# Mutating a minibinder against a Vespula elongation factor domain

The target is an elongation factor EFG domain-containing protein from Vespula.

Target sequence: MKLLMRKGESIILEPIMNIEIVTMNEYSSSVLADLSQRRCEIQNVDTRGGNKVITAFVPLSNLLGYSTSLRSITSGNSTFTVEFSHYKAMESIFEEETIKRITGF

Starting binder: SSEEIVKAIEILQEKFGLGVKEGKPSVTFPSTDDDEKVEIVLMAMRLLNLLQSGKLSEKERKRVERALEELLNQ

All structures and outcomes here are computed, with each effect judged by comparing modelled interfaces rather than by experiment.

## S26W, T28N, R46Y and L56Y

What do three aromatics and an amide do to the starting binder, our first template? Its Ser26 grazes the target strand around Val82, Thr28 hydrogen-bonds to target Thr81, and Arg46 and Leu56 rest on target Leu60 and Ile99, respectively.

Result: Predicted binding is about the same, so the template stays. Trp26 and Tyr46 cover more target surface, Asn28 keeps the Thr81 bond, and Tyr56 bonds to target Glu95. However, the pose shifts and binder Ser31 loses its bonds to target Gly76 and Ser78, perhaps cancelling the gains.

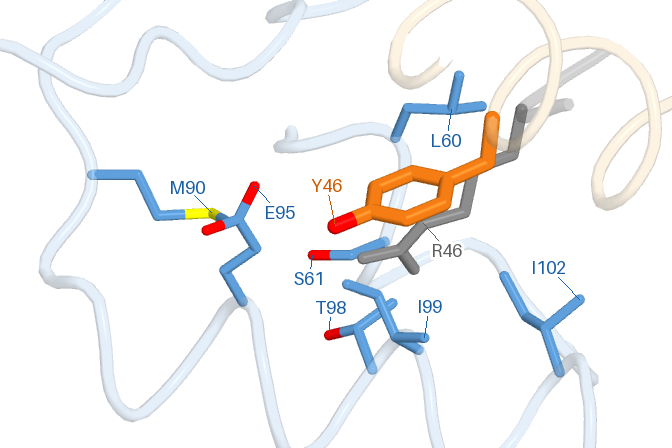
R46Y near target Leu60, Ser61, Thr98 and Ile102, with the old side chain gray, the new one orange and target residues blue. Only one of the repeated predictions is pictured each time, with dashes for its possible hydrogen bonds; the text goes by what most predictions agree on, which may be fewer bonds.

## N49L

Does binder position 49 prefer a polar or an oily side chain? Asn49, on the second helix, lies against target Tyr87 and makes a backbone hydrogen bond with it.

Result: Predicted affinity is higher, and this variant becomes the template. Leu49 keeps the bond and nestles against target Pro15, Met17 and Phe84, a nonpolar patch that probably suits leucine better than an amide.

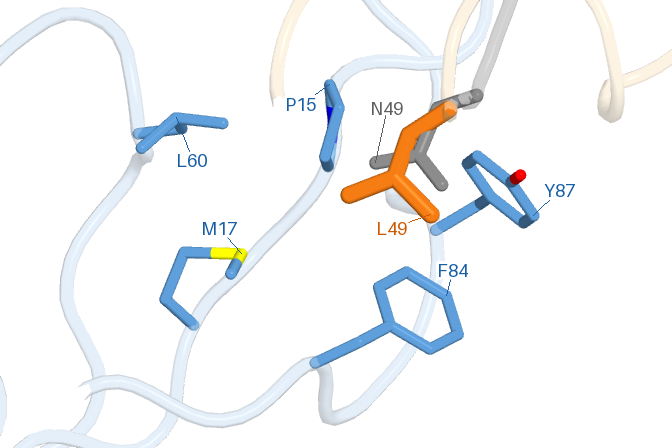
N49L among target Pro15, Met17, Phe84 and Tyr87.

## L49A

How does a methyl group compare with binder Leu49 on that same patch?

Result: The mutation is predicted to be harmful, and no reliable pose emerges. Alanine is presumably too short to fill the space.

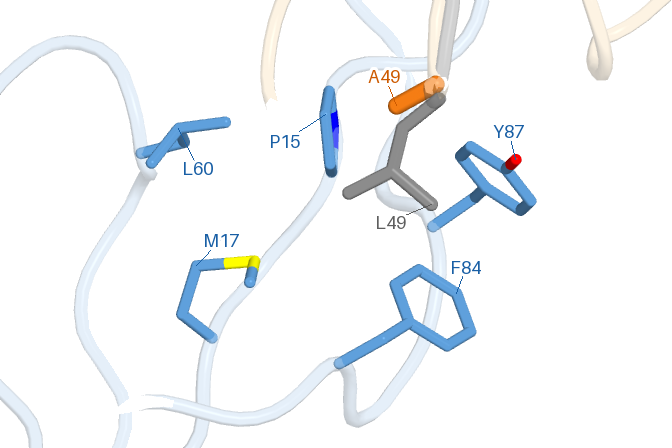
L49A beside target Pro15, Met17 and Phe84.

## F29M, T32Q, V38Y and L42K

What happens when the binder's second strand, the following loop and its second helix change together? Phe29 pairs backbones with target Phe80 and leans on Phe80 and Val82. Thr32 has no lasting contact, Val38 touches target Ser67, and Leu42 touches target Val82.

Result: Predicted binding is much weaker, with no dependable pose. Burying lysine near Val82 or losing the phenylalanine ring could be costly, but neither is isolated here.

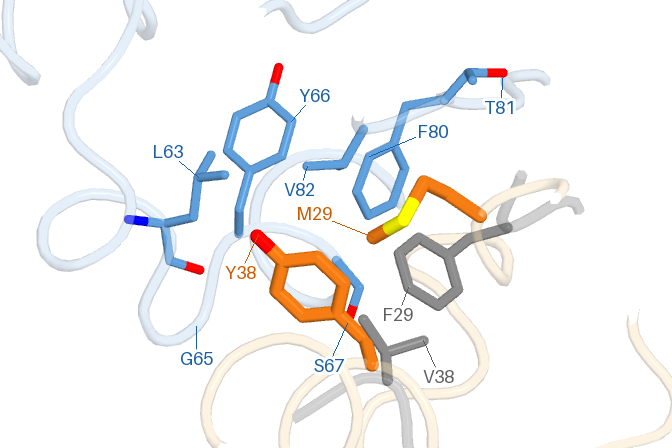
F29M and V38Y near target Ser67, Phe80 and Val82, with the variant laid onto the template's pose.

## R46W

How does a large ring fare in place of binder Arg46, which lies on target Leu60 and Ser61?

Result: The swap is predicted to be neutral, leaving the template as it is. Trp46 also reaches target Pro15, Thr98 and Ile102, to no evident benefit. Arginine's long stem may already supply the packing that matters.

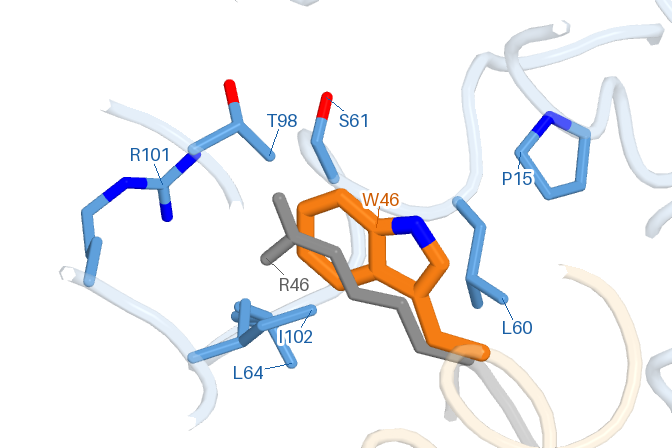
R46W near target Pro15, Leu60, Ser61 and Ile102.

## E39Y, L49D, S53I and E60H

What follows from four mutations across the binder's helices? Glu39 touches target Leu64 and bonds to the Gly65 backbone, Leu49 occupies the Phe84 patch, Ser53 meets target Tyr87, and Glu60 has no regular partner.

Result: Predicted affinity is lower, and the pose is uncertain. Aspartate's charge on the nonpolar patch is a plausible cause, though the other mutations may contribute.

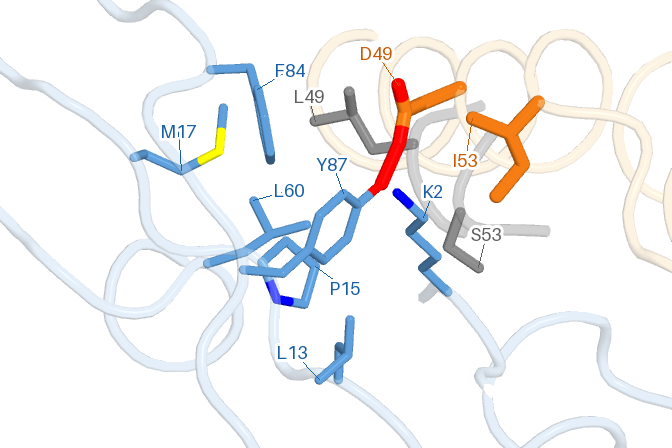
L49D and S53I near target Pro15, Phe84 and Tyr87.

## K21Y, L47V, L49M and S53Y

What about methionine at binder position 49, alongside three other mutations? Leu49 and Ser53 sit by target Phe84 and Tyr87, while Lys21 and Leu47 only brush target Glu83 and Thr103, respectively.

Result: The set is predicted to be deleterious and yields no trustworthy pose. Flexible methionine might fit less snugly, or Tyr53 might crowd the site; this variant cannot tell us which.

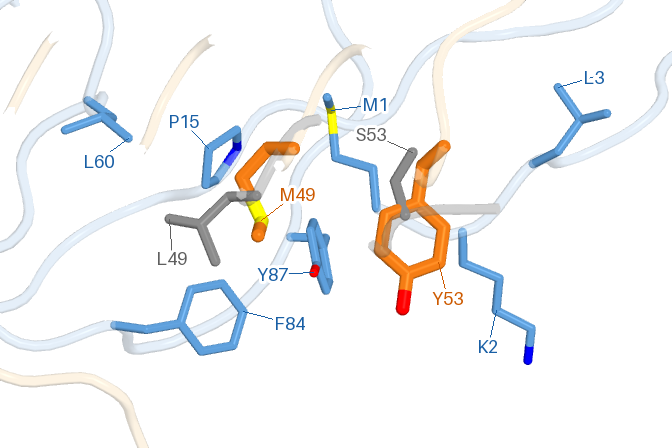
L49M and S53Y near target Pro15, Phe84 and Tyr87.

## F29Y

What does an added hydroxyl do to binder Phe29, whose ring sits against target Phe80 and Val82?

Result: Predicted binding is far weaker, and the model cannot place the binder confidently. The hydroxyl probably lacks room or a hydrogen-bond partner in this hydrophobic spot.

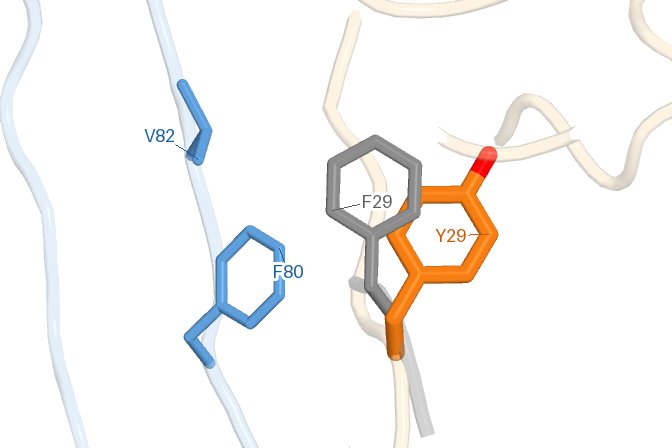
F29Y beside target Phe80 and Val82.

## R63E

Does charge matter at Arg63, on the binder's third helix, where it forms a salt bridge with target Glu96?

Result: The reversal is predicted to be harmless, but the template is unchanged. Glu63 finds no stable partner, while binder Arg46 gains a salt bridge to target Glu14. The original bridge may be worth little, or the new one may compensate.

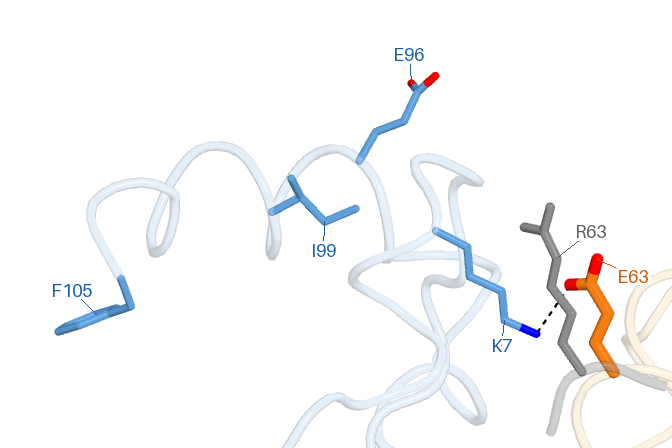
R63E near target Glu96, Ile99 and Phe105.

## Q52R

What does arginine do in place of binder Gln52, which only skims target Tyr87?

Result: Predicted affinity is much higher, making this the new template. Arg52 itself just grazes target Phe84 and Tyr87, so its contacts do not explain the gain. Elsewhere, binder Arg46 bridges to target Glu14 and binder Leu47 meets target Ile102, hinting at an indirect effect.

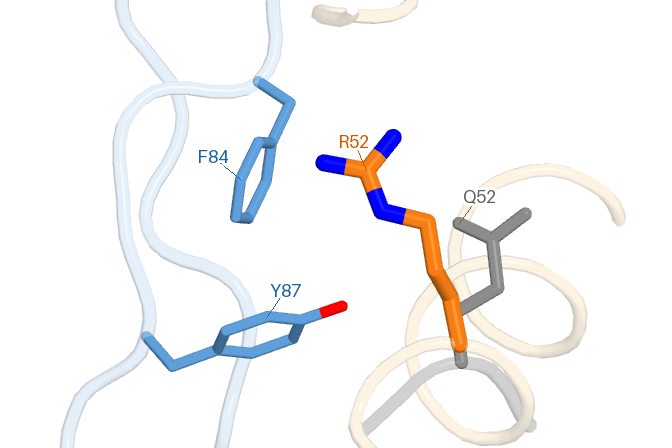
Q52R near target Phe84 and Tyr87.

## P30S, E39D, K55R and E60S

How do four mutations to polar residues play out? Binder Pro30 brushes target Ser78 and Thr79, and Glu39 contacts target Leu64 and Gly65. Lys55 touches target Leu13 and makes a backbone bond with target Arg6. Glu60 forms a salt bridge with Arg6 but sits near the like-charged target Glu95.

Result: Together they are predicted to be beneficial, and all four enter the template. Ser30 stays peripheral, Asp39 keeps the Gly65 bond, and Arg55 remains on Leu13. Ser60 hydrogen-bonds to Glu95 and packs against target Ile99, while binder Leu56 and Ser57 also engage these two residues. Relieving repulsion may let this region settle closer, although no mutation can be credited alone.

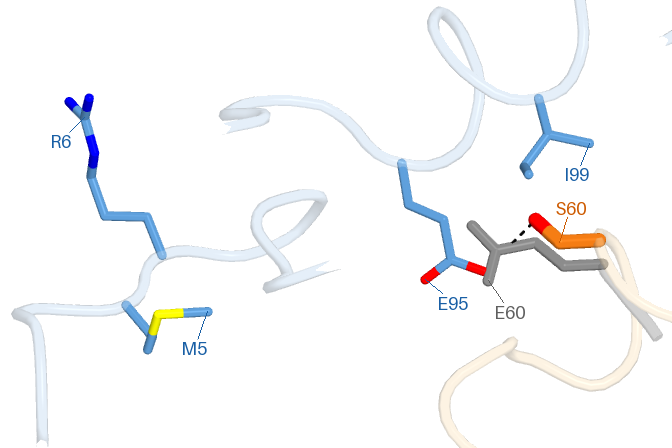
E60S near target Arg6, Glu95 and Ile99.

## L56A

What is the effect of shortening binder Leu56, a loop residue resting on target Ile99?

Result: Predicted binding is weaker. Ala56 loses Ile99 and hardly reaches target Glu95, suggesting that the hydrophobic contact helps anchor the loop.

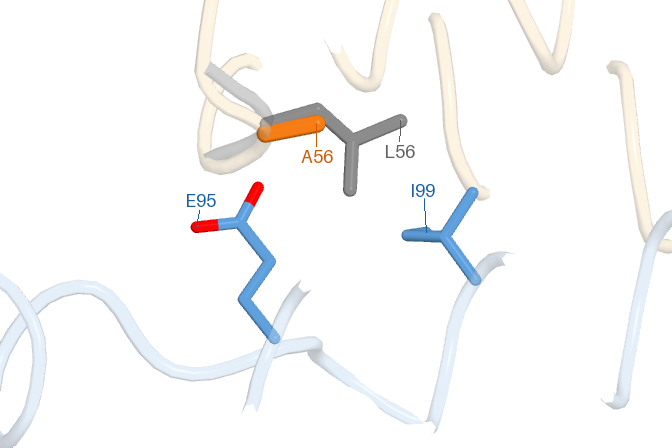
L56A beside target Glu95 and Ile99.

## D35T

How much rides on binder Asp35, which hydrogen-bonds to target Ser67 and Thr68 and forms a salt bridge with Arg71?

Result: Predicted affinity is essentially unchanged, and Asp35 stays. Thr35 merely touches Ser67, while binder Ser31 regains backbone pairing with target Ser78. That may offset the loss, or the polar bonds may barely outweigh bonds to water.

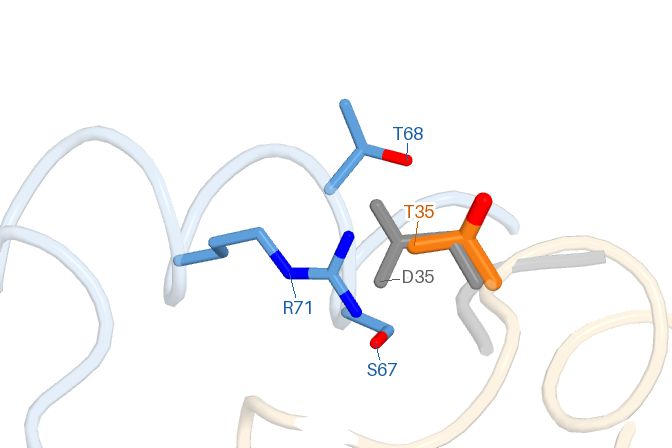
D35T beside target Ser67, Thr68 and Arg71.

## L49E

How does glutamate compare with binder Leu49 against target Pro15, Met17 and Phe84?

Result: This mutation is predicted to be deleterious. Glu49 adds a hydrogen bond to target Tyr87 but loses Met17, and binder Pro25 no longer packs against Phe84. The new bond probably cannot repay the cost of putting a charge on a nonpolar surface.

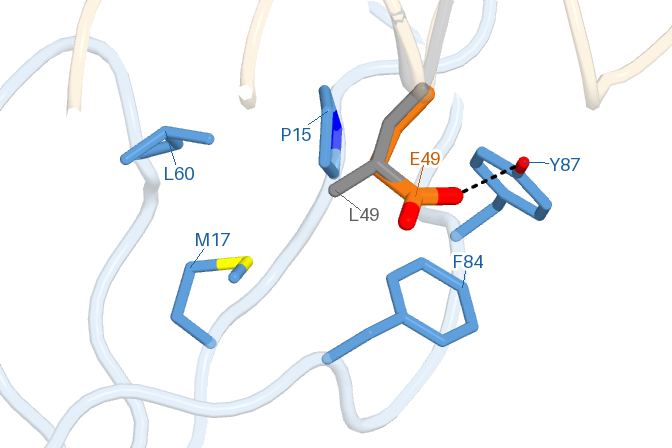
L49E among target Pro15, Met17, Phe84 and Tyr87.

## D39E, L47F, L50R and L56Q

What comes of replacing three binder leucines and lengthening Asp39? Asp39 bonds to the target's Gly65 backbone, Leu47 skims target Ile102 and Thr103, Leu50 packs against Ile102, and Leu56 covers target Ile99.

Result: Predicted affinity is far lower. Glu39 keeps its bond and regains target Leu64, but Phe47 and Gln56 have no persistent contacts. Arg50 leaves Ile102 for target Leu13, Glu14 and Pro15. Lost hydrophobic packing is a likely cause, consistent with L56A.

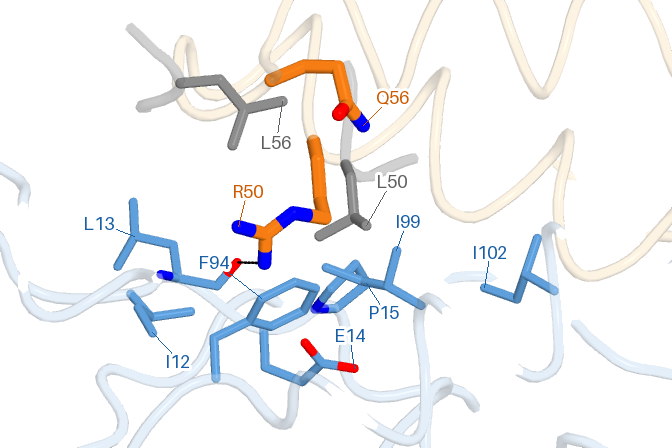
L50R and L56Q near target Glu14, Ile99 and Ile102.

## V27I, D35S, D39Y and R46Q

What if the binder's strand and second helix change at these points? Val27 pairs backbones with target Val82, Asp35 engages target Ser67, Thr68 and Arg71, Asp39 bonds to target Gly65, and Arg46 lies across target Leu60, Ser61 and Ile102.

Result: The combination is predicted to be very harmful, leaving no credible pose. Positions 35 and 46 have tolerated other residues, which casts some suspicion on Ile27 or Tyr39, but the cause is unresolved.

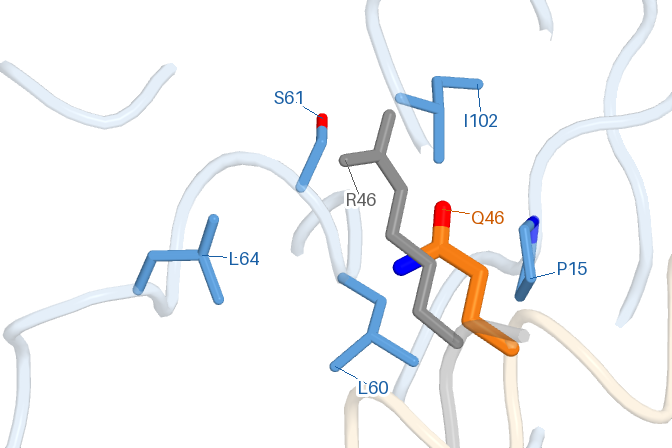
R46Q near target Leu60, Ser61 and Ile102, with the variant laid onto the template's pose.

## What this target wants

The best design carries P30S, E39D, N49L, Q52R, K55R and E60S. Its predicted binding is much stronger than the starting binder's, and its interface is modelled with confidence.

Final binder: SSEEIVKAIEILQEKFGLGVKEGKPSVTFSSTDDDEKVDIVLMAMRLLLLLRSGRLSEKSRKRVERALEELLNQ

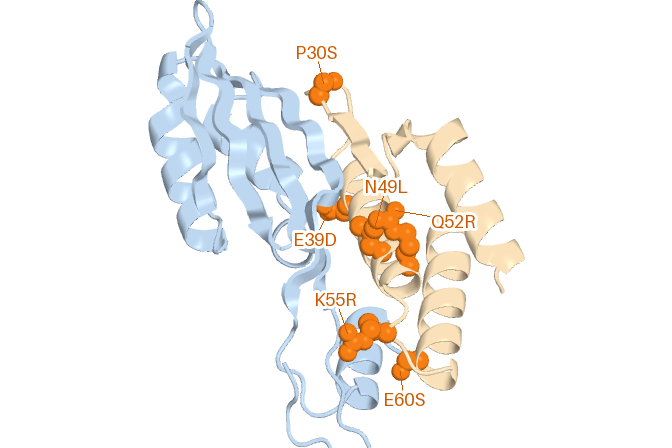
The final complex, with the target pale blue, the binder pale orange and mutated side chains as orange spheres.

The predictions favor a binder strand whose Pro25, Val27 and Phe29 pair with the backbone of target Phe84, Val82 and Phe80, supported by well-fitted hydrophobic side chains. On the binder, they prefer phenylalanine at 29, leucine at 49 for the target's Pro15, Met17 and Phe84 patch, and leucine at 56 for target Ile99. Binder Leu42 and Leu50 extend this packing, though they were changed only in combinations.

Binder Arg52 is strongly favored for unclear reasons, and a small, uncharged residue at 60 appears to suit target Glu95. Positions 35, 46 and 63 each tolerate a change of charge, so extra contacts there need not help. The predictions argue against a hydroxyl on the ring at 29, a tiny or acidic residue at 49, and giving up hydrophobic cover on target Ile99 and Ile102.